# Refining a minibinder against a Marinomonas DUF3301 domain-containing protein

Target sequence: MYISLSDICIALGLASILYAWWANIRAREYALSYVKKHCQSLDLQLLDDTVAGTKWRISWKNGQFGVIRQYDFEFTSNGIARYPGNVIMTPSRKMDIWLSPHQI

Starting binder, 89 residues: SYEDILIPAIKGRIKQNKKLKEKIKNAKKNGKSKEEIKEIVKEAAENSPGPYGFLANFVDLDPDDILIIIDMAIEHATDKLKKLKKKLA

Here is the predicted structure of the unmutated complex.
Amino acid sequence: MYISLSDICIALGLASILYAWWANIRAREYALSYVKKHCQSLDLQLLDDTVAGTKWRISWKNGQFGVIRQYDFEFTSNGIARYPGNVIMTPSRKMDIWLSPHQI
Amino acid sequence: SYEDILIPAIKGRIKQNKKLKEKIKNAKKNGKSKEEIKEIVKEAAENSPGPYGFLANFVDLDPDDILIIIDMAIEHATDKLKKLKKKLA
Repeated sequence: MYISLSDICIALGLASILYAWWANIRAREYALSYVKKHCQSLDLQLLDDTVAGTKWRISWKNGQFGVIRQYDFEFTSNGIARYPGNVIMTPSRKMDIWLSPHQI
Repeated sequence: SYEDILIPAIKGRIKQNKKLKEKIKNAKKNGKSKEEIKEIVKEAAENSPGPYGFLANFVDLDPDDILIIIDMAIEHATDKLKKLKKKLA
């Protein structure tokens, strides 16, 4: 019984797809947790407890591959008004959070 | 109305990020060190509006990554401005 080259390529392709899918879920969960904590520290609420992935970019430095991810979310100060927000997350998990002007 | 506050805020975000992008690109072109570029980012962070928060977290990053993040922020702000102008037209 032989394992063909095509069998190996198919297995690697499937593993890569599953890894990429899992990595995107974990990144989104991390960004969500951080945004929620950041909003709470400012006495704001993250609406719908969700962030929506919008864009990503590849980062190359020192021969290392990384993905910079961007998410949209909404928050409120009073439980009624919805204000837009955005976060950009680096592979090292540093965050750039932008909160639109909001009324108290 | 809220749009009277939001549109200038988005325009300001675009303008500040474009200015910072050009400063970093020129510094790289002129052969400035990574530390000198960090000072440019630090100075921009000190001059940013408080809720903007963008630059305080990125002072220690590689300049190439900072440029990517600036481009992503400009694209996002530009797209949001276009959507708002369409809605108001």

The site consists mostly of the target's strands and adjoining loops, which the binder meets with helix 1, helix 3 and a long loop. All structures and outcomes here are computed, not measured, and may be mistaken. Each variant is compared with its parent, the best design so far.

## R13V

Binder Arg13, in helix 1, rests against target Trp98. With R13V installed, the binder is predicted to be far inferior, and no reliable pose emerges. Short, branched valine probably cannot reproduce arginine's reach across the indole ring.

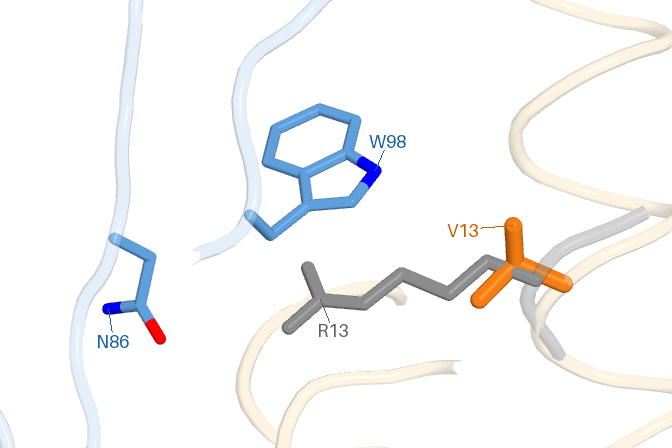
R13V overlaid on the parent's pose near target Asn86 and Trp98, with the old side chain gray, the new one orange and target residues blue. Throughout, dashed lines are the polar contacts of just the one model drawn; the text counts only contacts that most of the models share.

## F54E

Phe54, in the binder's loop, lies against target Asp96. Relative to the parent, F54E is predicted to bind about equally well. Glutamate grazes target Tyr34, His38 and Met95 through Ile97, while binder Asn57 gains a backbone hydrogen bond to target Lys94. The ring seems dispensable in this parent.

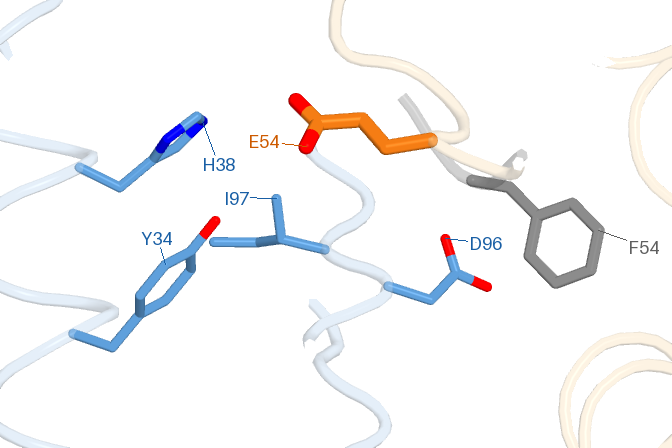
F54E with target Tyr34, His38, Asp96 and Ile97.

## D79E

Binder Asp79, in helix 3, forms a salt bridge with target Lys55. The D79E variant may well match the parent's predicted affinity. The bridge survives, probably because the flexible lysine accommodates either length of acid.

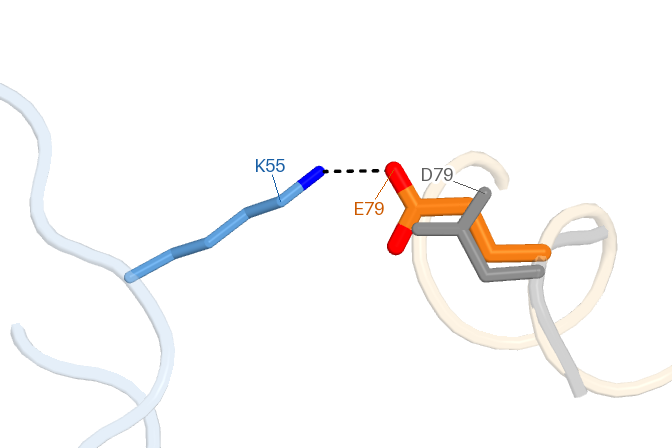
D79E with target Lys55.

## Y52A

Tyr52, in the binder's loop, leans on target Trp98. The model says Y52A leaves the interface about as strong. Alanine makes no lasting contact, suggesting that the tyrosine contributes little here.

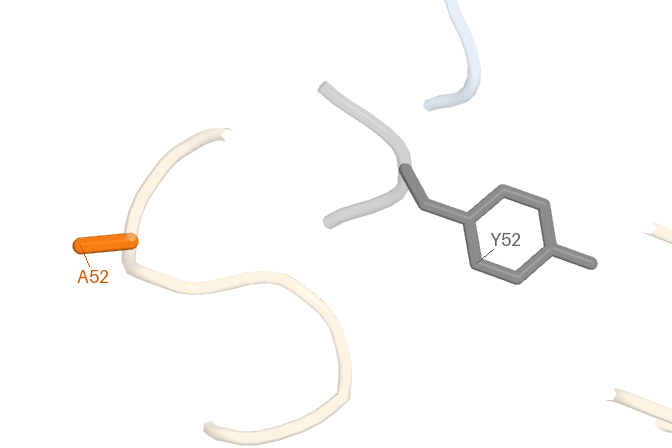
Y52A, with the parent overlaid on the variant's pose and no target residue near enough to draw.

## D65P

Binder Asp65, in helix 3, hydrogen-bonds to target Ser59 and forms a salt bridge with target Lys61. The D65P variant is a much looser binder by prediction, with no dependable pose. Proline removes the carboxylate and may also distort the helix; either could be responsible.

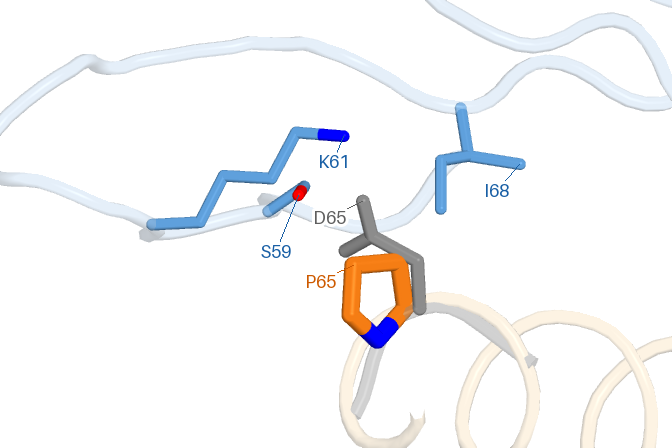
D65P overlaid on the parent's pose, with target Ser59, Lys61 and Ile68.

## N57D+F58L

In the binder's loop, Asn57 hydrogen-bonds to the backbone of target Met95, and Phe58 covers target Lys94, Met95 and Asp96. With N57D+F58L installed, the binder is expected to be superior, and it becomes the parent.

Asp57 keeps the hydrogen bond and settles against target Lys94, where its negative charge plausibly helps. Leu58 touches only target Asp96. Elsewhere, binder Arg13 gains a hydrogen bond to target Asn86, and binder Leu61 and Ile69 reach target Thr90. Neither substitution can be credited individually.

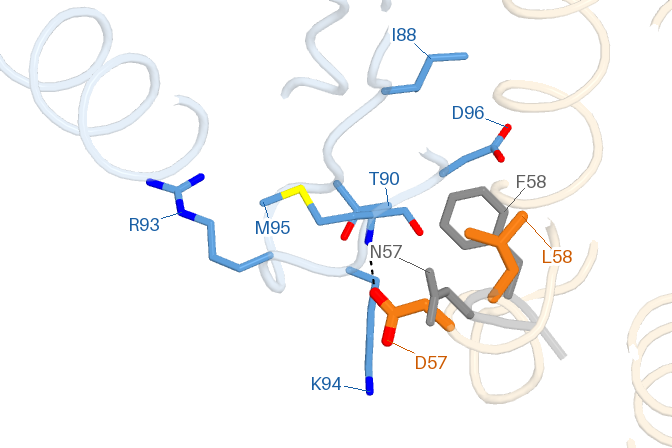
N57D+F58L with target Ile88, Thr90, Arg93, Lys94, Met95 and Asp96.

## D79E in the N57D+F58L background

Binder Asp79 still pairs with target Lys55. Relative to this parent, D79E probably binds the same, according to the model. The salt bridge again persists with the longer acid, and Asp79 stays.

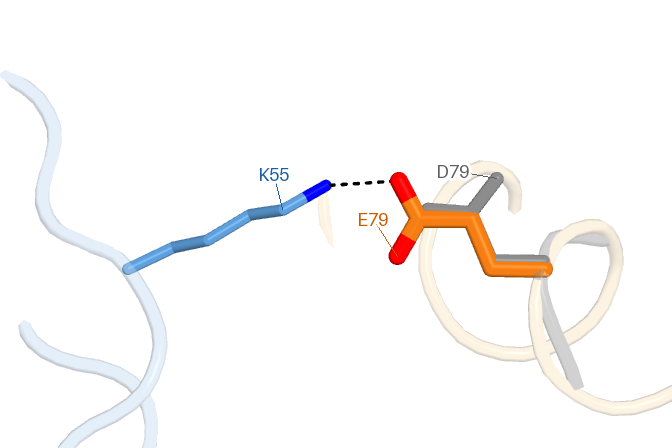
D79E beside target Lys55.

## A9P+F54Y

Binder Ala9, in helix 1, sits against target Pro101, while binder Phe54 now only brushes target Asp96. The A9P+F54Y variant is predicted to bind less tightly than the parent.

Pro9 still meets target Pro101, but binder Ile5 loses that contact, and Tyr54 merely skims target Asp96 and Ile97. Proline may disturb helix 1, though the two effects cannot be separated.

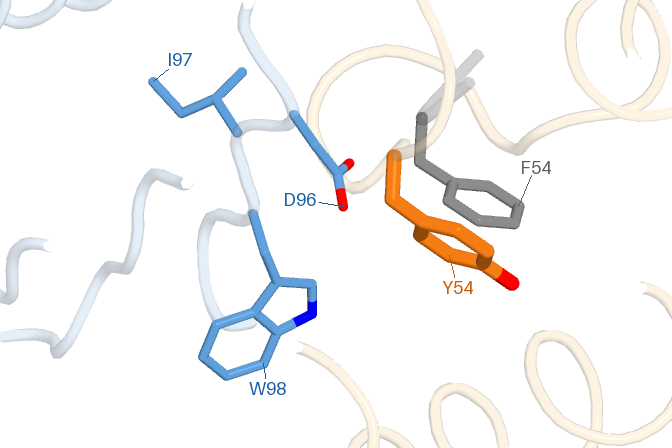
The F54Y substitution with target Asp96, Ile97 and Trp98.

## I10R

Binder Ile10, in helix 1, packs against target Trp98. The model says I10R greatly weakens the interface, and it finds no convincing pose. This position probably needs compact hydrophobic packing, which a long, charged side chain supplies poorly.

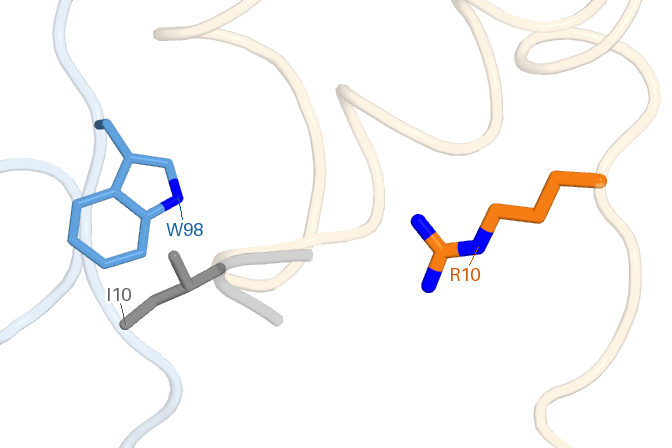
I10R overlaid on the parent's pose, with target Trp98.

## L55K

Leu55, in the binder's loop, has no persistent contact with the target. L55K gives a tighter predicted binder and is carried forward. The new lysine forms a salt bridge with target Asp96, so the likely gain comes from giving that acid an oppositely charged partner.

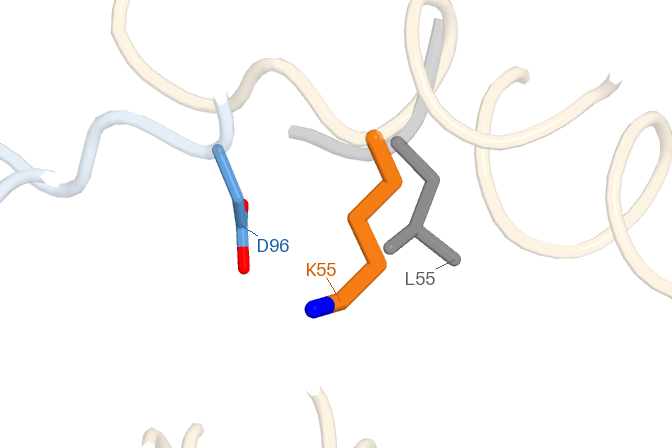
L55K with target Asp96.

## P51Q

Pro51, in the binder's loop, contacts target Leu42. With P51Q installed, the modelled binder is superior and becomes the parent.

Glutamine itself only grazes target Trp98, and binder Tyr52 loses its contact with target Leu99. However, binder Phe54 gains a backbone-to-backbone hydrogen bond with target Ile97. Removing proline's constraint may let the loop align with that strand.

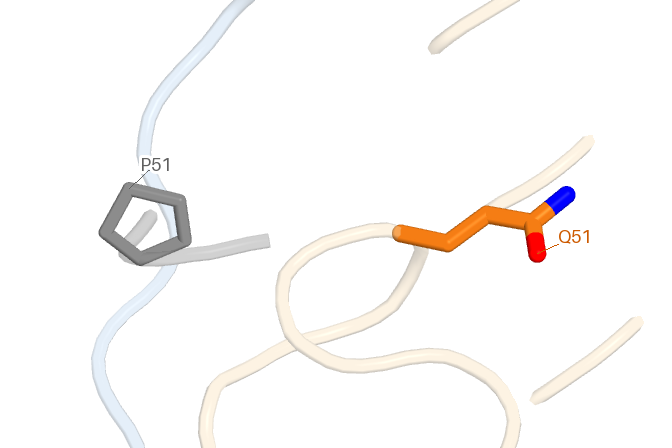
P51Q, with the parent overlaid on the variant's pose and no target residue near enough to draw.

## M72V

Binder Met72, in helix 3, spans target Lys55, Trp56, Arg57, Ile68, Gln70 and Ile88, with a backbone hydrogen bond to Gln70. Relative to the parent, M72V is expected to bind worse.

Valine retains only target Arg57, Gln70 and Ile88, and binder Asp62, Ile68 and Glu75 also lose packing contacts. It is probably too short to fill the space that flexible methionine occupies.

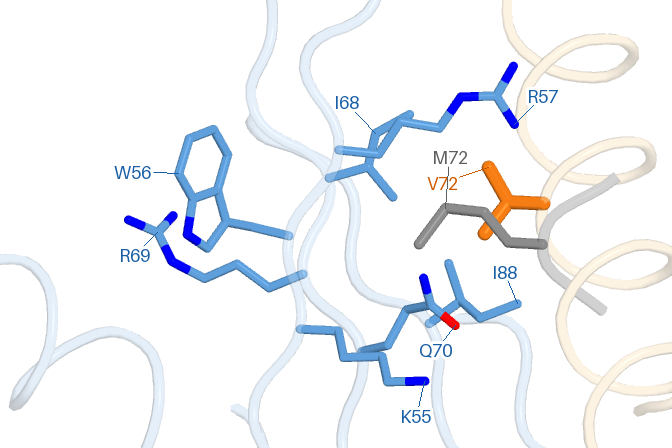
M72V with target Lys55, Trp56, Arg57, Ile68, Arg69, Gln70 and Ile88.

## R13K

Binder Arg13 now both lies on target Trp98 and hydrogen-bonds to target Asn86. The R13K variant is predicted to bind far less tightly than the parent.

Lysine still touches Trp98 but misses Asn86. Binder Tyr2 and Asp57 lose their hydrogen bonds to the target backbone, and binder Lys55 loses its salt bridge. Together with R13V, this suggests that the flat guanidinium group matters, and that positive charge alone is insufficient.

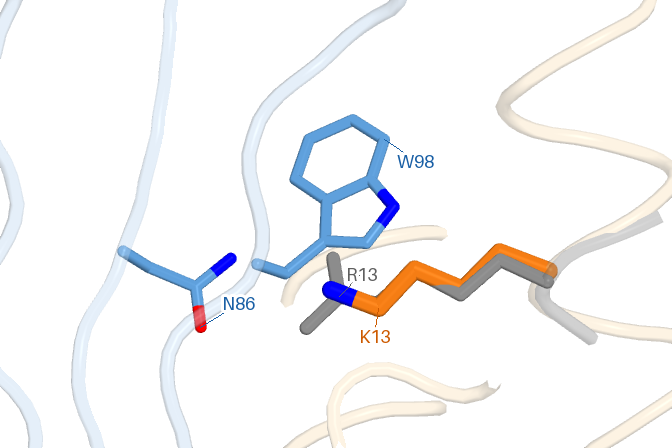
R13K with target Asn86 and Trp98.

## I69V

Binder Ile69, in helix 3, contacts target Ile68, Ile88, Thr90 and Asp96. The model says I69V leaves binding essentially intact, so the parent stays. Valine gives up only Thr90, apparently preserving enough hydrophobic contact with the target's isoleucines.

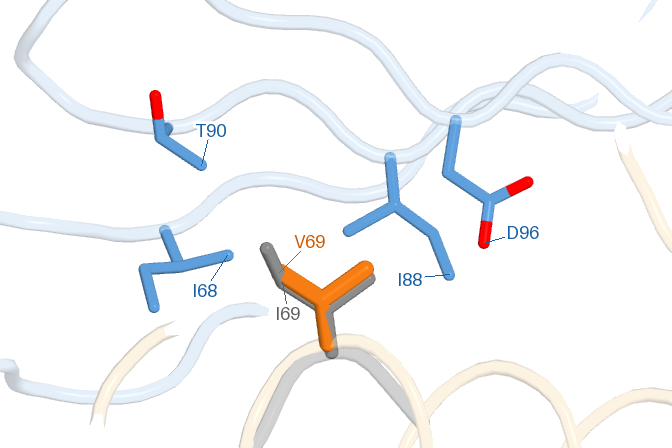
I69V with target Ile68, Ile88, Thr90 and Asp96.

## K55L

Binder Lys55 lies against target Asp96 and forms a salt bridge with it. Reverting it with K55L gives a looser predicted binder. Leucine still touches Asp96 but cannot pair with its charge, and binder Asp57 loses its hydrogen bond to target Met95. This supports the salt bridge as the source of lysine's advantage.

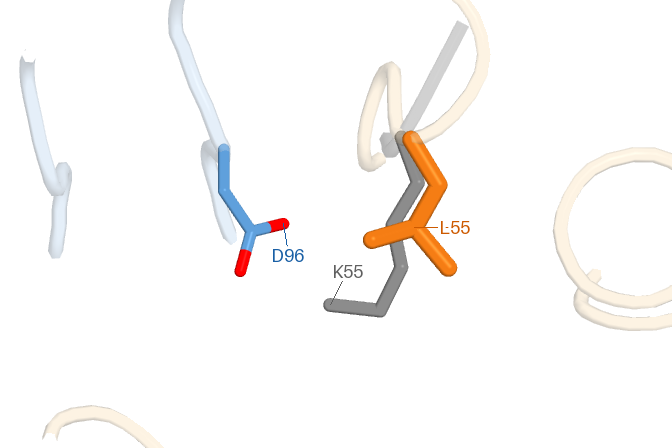
K55L with target Asp96.

## Y52V+F54I

Binder Tyr52 skims target Asp96 and Trp98. Binder Phe54 now packs against target His38 and Leu99, with its backbone bonded to target Ile97. With Y52V+F54I installed, the binder is predicted to be inferior.

Val52 makes no lasting contact, and Ile54 only brushes target Asp96. In helix 3, binder Ile69 loses target Thr90 and binder His76 loses target Gln70. Phe54 may matter more now that it is well seated, but this pair does not isolate its role.

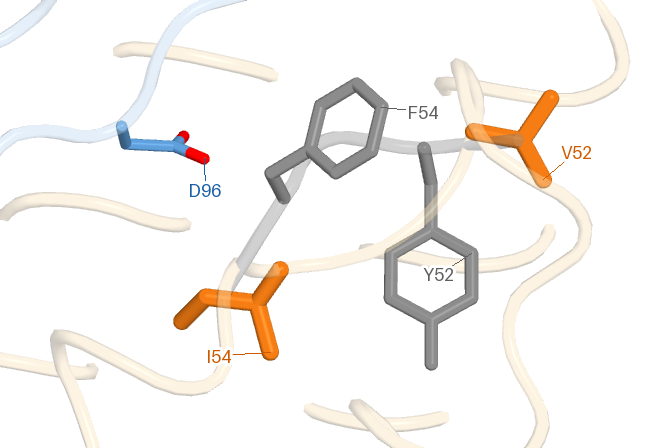
Y52V+F54I near target Asp96, with the parent overlaid on the variant's pose.

## The final design

The best design carries P51Q+L55K+N57D+F58L, all in the loop. It is predicted to bind far better than the starting binder, with a confidently modelled interface.

Final sequence: SYEDILIPAIKGRIKQNKKLKEKIKNAKKNGKSKEEIKEIVKEAAENSPGQYGFKADLVDLDPDDILIIIDMAIEHATDKLKKLKKKLA

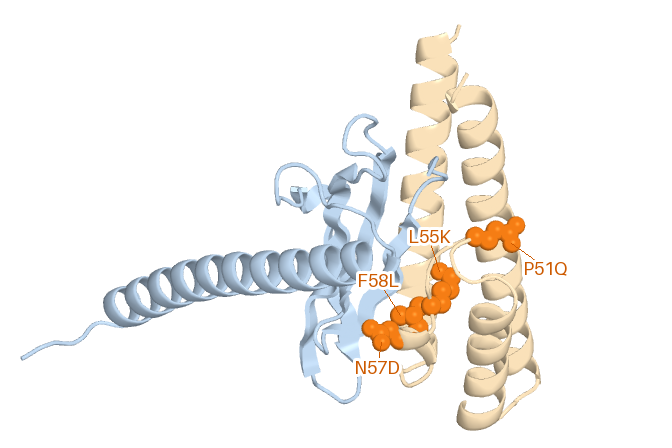
The final complex, with the target pale blue, the binder pale orange and the changed side chains as orange spheres.

## What this target wants

On binder helix 1, the predictions favor hydrophobic Ile10 and specifically arginine at position 13, both against target Trp98. On helix 3, they favor Asp65 facing target Ser59 and Lys61, and a long, flexible Met72. Binder position 69 accepts isoleucine or valine, and position 79 accepts either acid opposite target Lys55.

In the binder's loop, they favor Lys55 paired with target Asp96, Asp57 together with Leu58, and glutamine over proline at position 51. With Gln51 present, Phe54 appears worth keeping.

The predictions argue against replacing Arg13, shortening Met72, putting arginine at position 10 or leaving position 55 as leucine. Proline is disfavored at position 65 and possibly at position 9.